Engineer: The target is a DUF3168 domain-containing protein from Acinetobacter: MNIPPIFPLLAQSPDVTNLISNPDGTIRAFRFGLADEGTEMPYVVWRNISGTSDNNIDDRPNGDQVVIQIDVYGTDDEIVDKLAKAARYAIELDCNVISYRDIDQDPITAEYHIGFDVMWLLPR

The starting design is an 82-residue minibinder: GLRLPEVPLSEEQERLFLELYAREGESQSEVAREAVEIAGDNVLAVAQILMLLQGEPPDETSEAEVRRTLRIAEEAIRRRRQ

Structure prediction before any mutation:
């Protein structure tokens, strides 16, 4: 099975792990809801938002396409911006970044957030 | 160090995993519950499914990450039984 290796790519990046490491040696990077309630900020989460086969009308499918939404959360705008850039850098050679949303702040909680979408082409 | 042994998945379990992997927008609690649906009360198989969903190969996953995944798997099994 070919699964986008987001976690290991993040885990091998010092620019990422310096920002999201826990004292016990885990990192705060999760696909969907594997994060505990009350997870400390900053953290990275991702989820599938589309899974389709790449069909070439002239030829056989080249592979499967998976669209993944990556979200970065934190209480400090500079840290959130730095983490989002580090996460993108850690994975961008293995996928295509197809959207990037500028930093936003929840007006009640003061929490900062950046999200971006990537498309992964998985070989068959 | 602690490493998860590979638990062989049946052909049916692999089919169900691929269906879970391909789903869009699954809620957090639904994914853990469905990992238990696929693997039953086998905590090692549930943990393996959760690691596969993250793309975590066994030889690149730290002992701390393995322990965290086992705790998630155990909790998901416990909640299913309730």
């Amino acid at each position: 099975m070919n699964i986008p290796p987001i976690f290991p790519l993040l885990a091998q990046s010092p620019d990422v792990t310096n920002l999201i490491s826990n004292p016990d040696g885990t990192i705060r990077a999760f696909r969907f809801g594997l994060a505990d309630e009350g997870t400390e900020m900053p953290y990275v989460v991702w989820r599938n938002i589309s899974g389709t086969s790449d069909n070439n009308i002239d030829d056989r499918p080249n592979g499967d396409q998976v669209v993944i939404q990556i979200d970065v959360y934190g209480t400090d705008d500079e840290i959130v911006d730095k983490l989002a850039k580090a996460a993108r850098y850690a994975i961008e050679l293995d996928c295509n970044v197809i959207s990037y949303r500028d930093i936003d702040q929840d007006p009640i909680t003061a929490e900062y957030h950046i999200g971006f979408d990537v498309m992964w082409l998985l070989p068959r | 160090g602690l490493r998860l042994p590979e638990v062989p998945l049946s052909e049916e379990q692999e089919r169900l995993f691929l269906e879970l992997y391909a789903r869009e927008g699954e809620s957090q609690s639904e994914v853990a519950r469905e990992a238990v649906e696929i693997a039953g009360d086998n905590v090692l198989a549930v943990a393996q499914i959760l690691m596969l969903l993250q793309g975590e190969p066994p030889d690149e996953t730290s002992e701390a990450e393995v322990r965290r995944t086992l705790r998630i798997a155990e909790e998901a099994i416990r909640r299913r039984r309730q």

How does it sit?

Analyst: All structures and binding effects here are computed predictions, not measurements. The binder's first helix lies against target Met1, Ile3 and Pro4, and its second meets Phe32 and Gly33. From the third, Gln54 nestles among target Phe7, Phe30, Arg31, Leu34 and Trp46. From the fourth, Glu65 and Arg68 hydrogen-bond to the backbone of target Ile27.

Engineer: Does changing binder Gln54 to Tyr improve binding?

Analyst: No, predicted binding is far worse. Glutamine hydrogen-bonds to the backbone of target Arg31, and a bulky ring may not fit in its place. The mutant has no reliable pose, so its contacts are unknown.

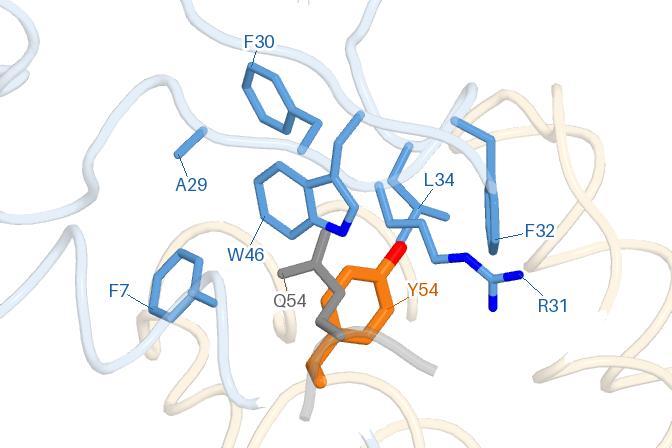
Gln54 to Tyr, overlaid on the starting pose near target Phe7, Phe30 and Arg31, with the old side chain gray, the new orange and target residues blue. Only one of the repeated predictions is pictured each time, with dashes for its possible hydrogen bonds; the text goes by what most predictions agree on, which may be fewer bonds.

Engineer: Is binding diminished in the Gln28 to Lys mutant?

Analyst: No, it is predicted to be undiminished. In the second helix, glutamine touches target Phe32 and Gly33. Lysine contacts Gly33 and Leu34 and forms a salt bridge with Asp36, for no net benefit. The starting design remains the incumbent.

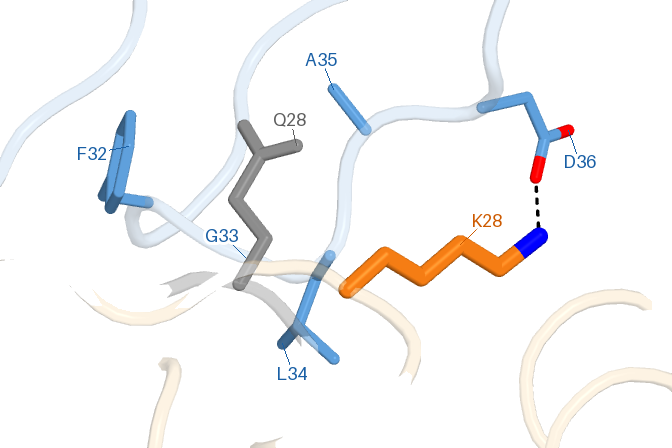
Gln28 to Lys beside target Phe32, Gly33, Leu34 and Asp36.

Engineer: Does the Leu53 to Ala mutant bind less or more avidly than the incumbent?

Analyst: Far more avidly, by prediction, and it becomes the incumbent. Leucine, in the third helix, rests against target Arg31. Alanine touches Phe32 and hydrogen-bonds to Arg31 through its backbone. The pose shifts, and binder Glu24 leaves target Ile49 for a salt bridge with Arg31 and contacts with Arg47 and Asn48. The smaller side chain probably lets the binder settle into a better position.

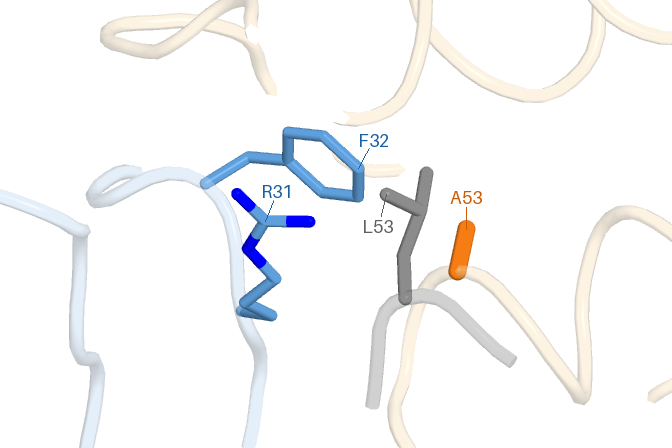
Leu53 to Ala beside target Arg31 and Phe32.

Engineer: Does Glu26 to Met improve binding?

Analyst: Yes, predicted binding improves, and the substitution is kept. This loop residue retains its backbone hydrogen bond with target Phe32 and now also packs against it, as does binder Glu24. A nonpolar side chain plausibly suits that aromatic ring better than a carboxylate does.

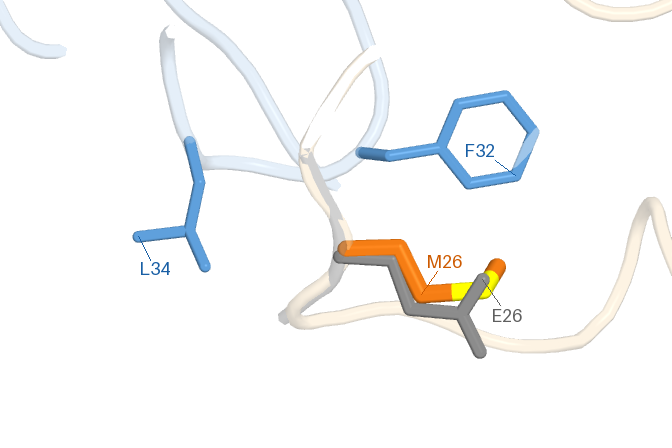
Glu26 to Met near target Phe32 and Leu34.

Engineer: Is binding diminished by Glu65 to Lys?

Analyst: Yes, greatly, in the prediction. Glutamate lies against target Phe7 and Thr26 and hydrogen-bonds to the Ile27 backbone. Lysine cannot accept such a bond and only grazes Phe7 and Thr26. Binder Arg68 also loses its bond to Ile27, and its new salt bridge with target Asp24 apparently cannot compensate.

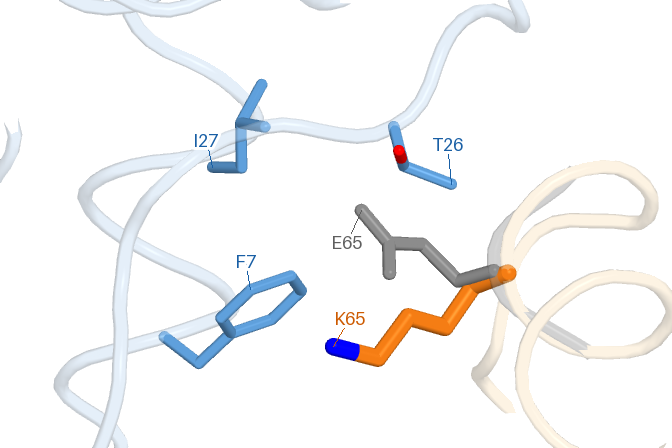
Glu65 to Lys beside target Phe7, Thr26 and Ile27.

Engineer: Does the Glu56 to Trp mutant bind less or more avidly?

Analyst: About equally, as modelled, so the incumbent stays. Either loop residue leans on target Phe7, and the larger ring brings no evident advantage, even with new hydrogen bonds elsewhere to target Arg31 and Leu34.

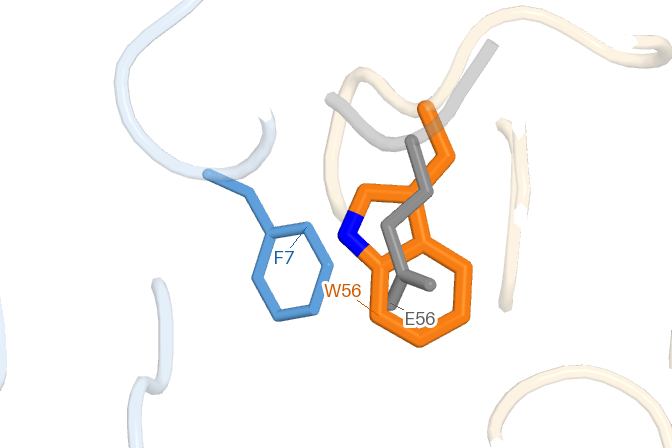
Glu56 to Trp next to target Phe7.

Engineer: Does Tyr21 to Val improve binding?

Analyst: No, it is computed to be roughly neutral and is not kept. In the first helix, valine gives up tyrosine's packing against target Met1 and Arg31, but still touches Ile3 and bonds to Arg31 through its backbone. The ring seems dispensable.

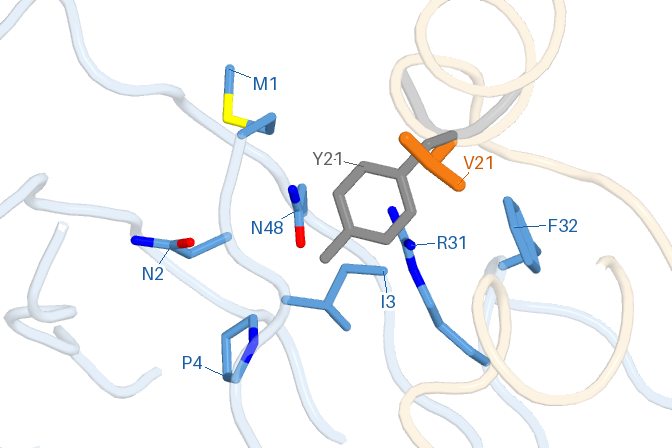
Tyr21 to Val near target Met1, Ile3 and Arg31.

Engineer: Is binding diminished in the Gln28 to Ala mutant?

Analyst: Yes, predicted binding is diminished. In the shifted pose, glutamine rests on target Phe30 and hydrogen-bonds to the Arg31 backbone. Alanine does neither and only brushes Leu34 and Asp36, probably lacking both the reach and the polar tip required.

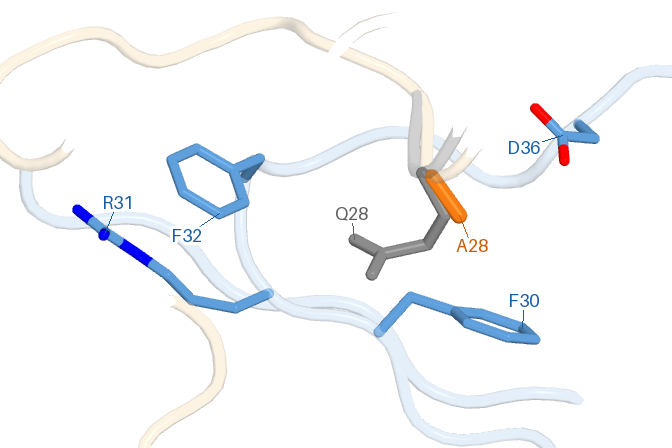
Gln28 to Ala near target Phe30, Arg31 and Asp36.

Engineer: Is the Met26 to Leu mutant a less or more avid binder?

Analyst: It is expected to be about equally avid, and methionine stays. Leucine preserves both the backbone hydrogen bond and the packing with target Phe32. This suggests that the position needs nonpolar surface more than methionine in particular.

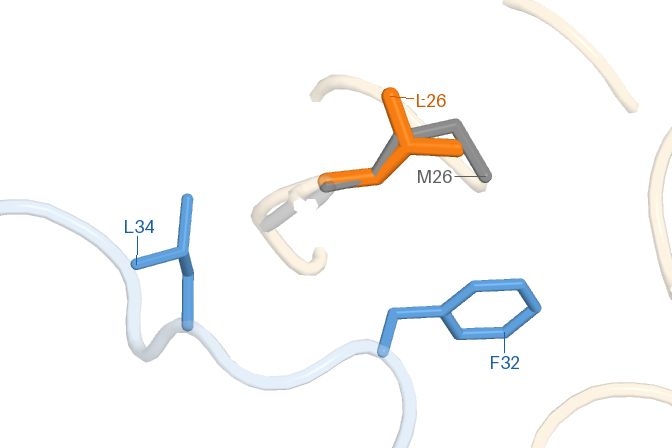
Met26 to Leu beside target Phe32 and Leu34.

Engineer: Does Gln28 to Phe improve binding?

Analyst: No, it makes predicted binding worse. Like alanine, phenylalanine loses the contacts with target Phe30 and Arg31 and scarcely meets Leu34 and Asp36. Bulk does not appear to replace the amide's hydrogen bond.

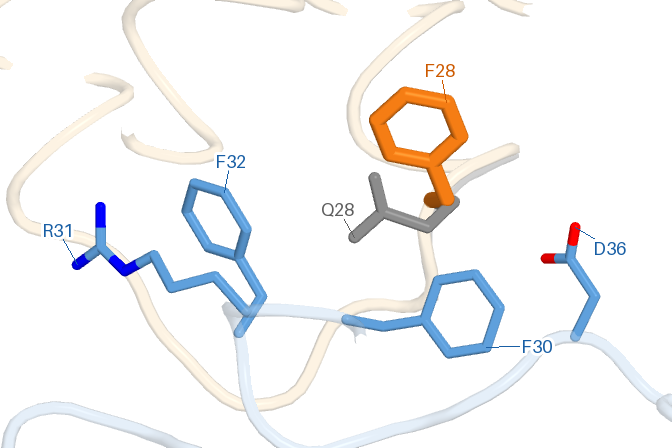
Gln28 to Phe near target Phe30, Arg31 and Asp36.

Engineer: Is binding diminished by Glu65 to Asn?

Analyst: Yes, modelled binding falls sharply. Asparagine only skims target Phe7, Thr26 and Ile27, without glutamate's hydrogen bond, and binder Arg68 loses its bond to Thr26. Asparagine can accept hydrogen bonds, so its shorter reach or missing charge may be responsible.

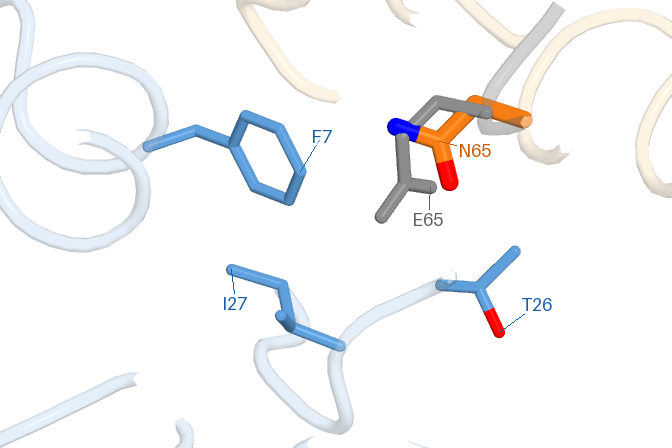
Glu65 to Asn beside target Phe7, Thr26 and Ile27.

Engineer: Does the Ser29 to Val mutant bind less or more avidly?

Analyst: About equally, by prediction, so serine stays. Both second-helix residues bond to target Asp36 through their backbone. Valine replaces serine's side-chain hydrogen bond with packing. Binder Ser27 loses its bond to Asp36, while binder Gln28 gains one to target Leu34, so the changes may cancel.

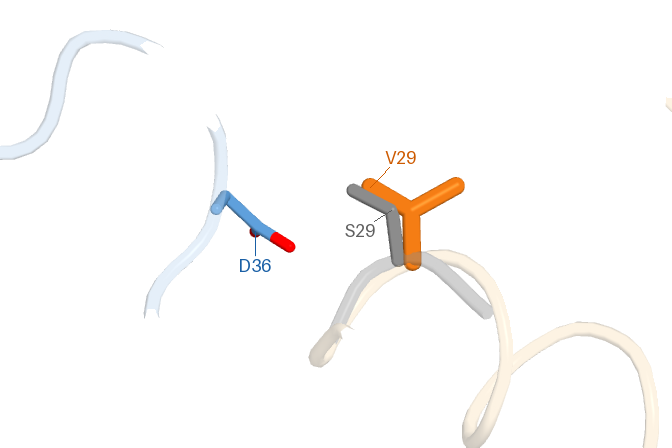
Ser29 to Val next to target Asp36.

Engineer: Does Gln54 to Tyr improve binding in the present incumbent?

Analyst: No, computed binding is worse. Tyrosine lies against target Phe30, Arg31 and Phe32, but forfeits glutamine's hydrogen bonds to the backbone of Ala29 and Arg31. Despite its aromatic surroundings, this site seems to reward a side chain that can pair with the target's strand.

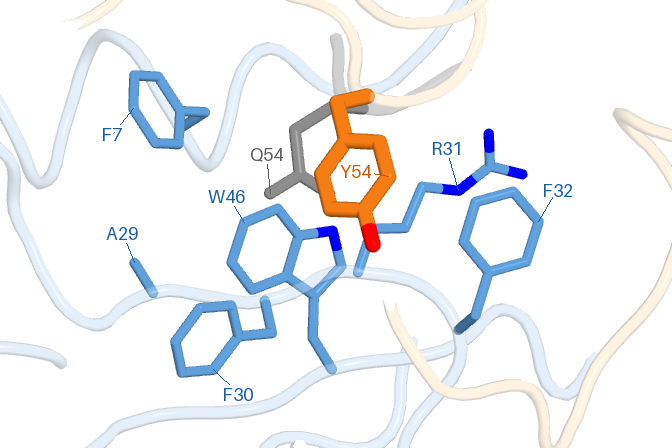
Gln54 to Tyr among target Ala29, Phe30, Arg31 and Phe32.

Engineer: Is binding diminished in the Glu56 to Gln mutant?

Analyst: No, it is predicted to be enhanced, and this mutant becomes the incumbent. Both residues touch target Phe7, so the contacts do not explain the gain. Removing a charge beside the ring may help, but cannot be the whole reason, because uncharged tryptophan makes little difference.

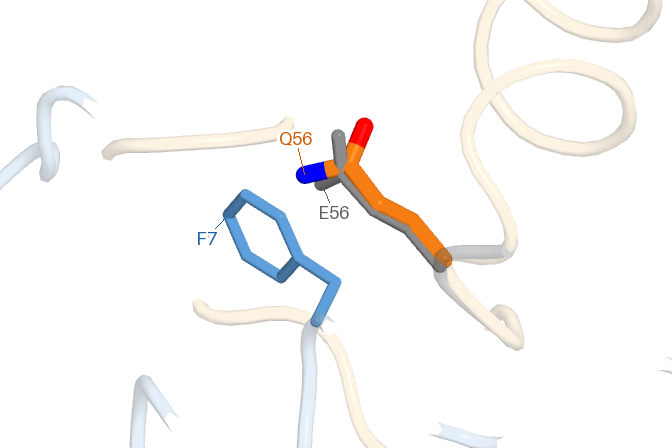
Glu56 to Gln next to target Phe7.

Engineer: On this incumbent, does Gln28 to Ala make binding less or more avid?

Analyst: Less avid, as modelled. Glutamine engages target Phe30, Arg31 and Asp36, whereas alanine hardly reaches Asp36. Binder Met26 also loses its backbone bond with target Phe32, suggesting that Gln28 helps position the preceding loop.

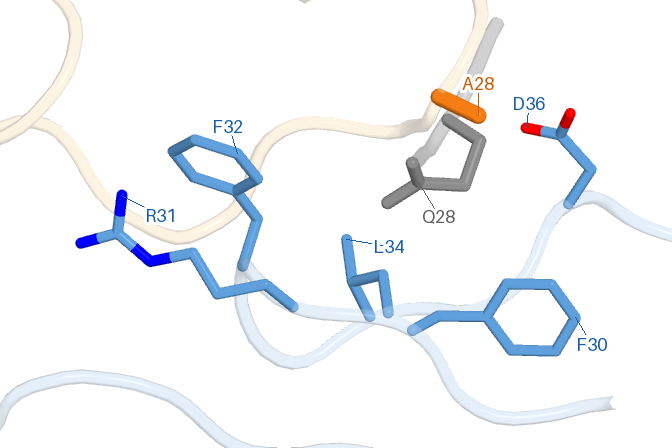
Gln28 to Ala near target Phe30, Arg31, Phe32 and Asp36.

Engineer: Does Glu60 to Trp improve binding?

Analyst: No, it weakens predicted binding. This loop glutamate touches target Pro8, and tryptophan adds Pro5. Elsewhere, binder Leu18 parts from target Met1, and binder Gln54 trades packing against target Arg31 for Phe32. The large ring may disturb the wider fit.

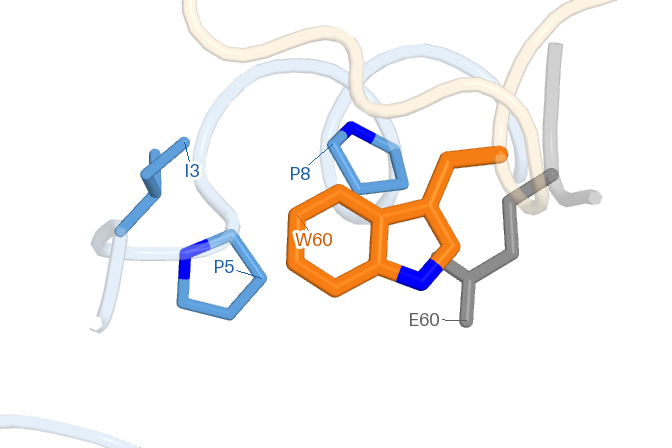
Glu60 to Trp near target Ile3, Pro5 and Pro8.

Engineer: Is binding diminished by Glu65 to Asn with binder Gln56 in place?

Analyst: Yes, the predicted loss is again large. Glutamate's packing against target Phe7 and its bond to Ile27 disappear, leaving only a faint contact with Thr26. Binder Pro57 also comes away from target Pro8, consistent with Glu65 anchoring this region.

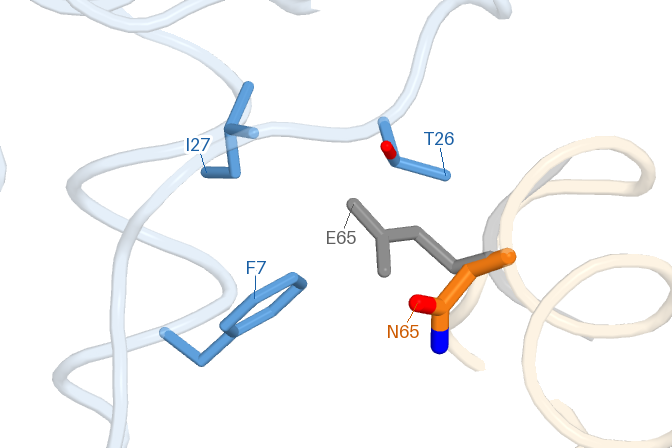
Glu65 to Asn near target Phe7, Thr26 and Ile27.

Engineer: Does the Ala53 to Ile mutant bind less or more avidly?

Analyst: Less avidly, by prediction. Isoleucine keeps alanine's backbone bond to target Arg31 and its packing against Phe32, so the contacts leave the loss unexplained. Since leucine also fares worse than alanine, space here is probably limited.

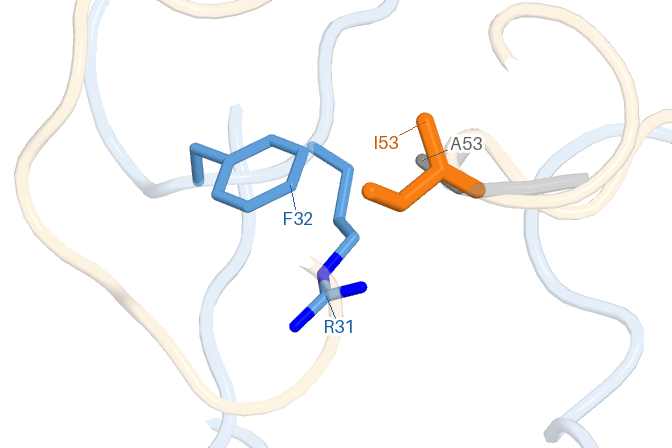
Ala53 to Ile beside target Arg31 and Phe32.

Engineer: Does Leu20 to Phe improve binding?

Analyst: No, it is predicted to be roughly neutral and is not kept. Leucine, in the first helix, only just reaches target Phe32, while phenylalanine packs against it. That ring already has several binder partners, so another may add little.

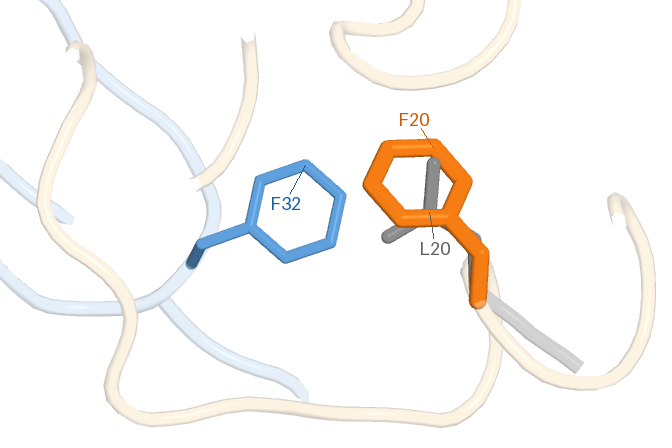
Leu20 to Phe next to target Phe32.

Engineer: Which design is best overall?

Analyst: The one carrying Leu53 to Ala, Glu26 to Met and Glu56 to Gln. It is predicted to bind far better than the starting design, with a confidently modelled interface. Its sequence is: GLRLPEVPLSEEQERLFLELYAREGMSQSEVAREAVEIAGDNVLAVAQILMLAQGQPPDETSEAEVRRTLRIAEEAIRRRRQ

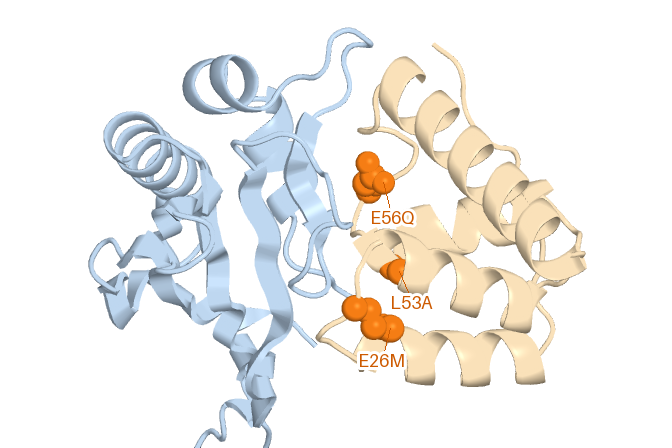
The final complex, with the target pale blue, the binder pale orange and the substituted side chains as orange spheres.

Engineer: What does this target want from a binder?

Analyst: The predictions favor polar side chains long enough to reach the target's backbone: binder Glu65 to target Ile27, and binder Gln54 and Gln28 to target Arg31. Lysine is tolerated at 28, though that evidence comes only from the starting pose. Around target Phe32, they favor a small alanine at binder position 53 and a nonpolar methionine or leucine at 26. Beside target Phe7, glutamine is preferred at 56. Binder Glu24 and Arg71 form salt bridges with target Arg31 and Asp24 respectively, but no substitution tests them directly.

Binder positions 20, 21 and 29 tolerate the alternatives tried. The predictions argue against lysine or asparagine at 65, alanine or phenylalanine at 28, leucine or isoleucine at 53, tyrosine at 54 and tryptophan at 60. No added aromatic ring improves predicted binding, so they favor preserving the hydrogen bonds and close fit over adding bulk.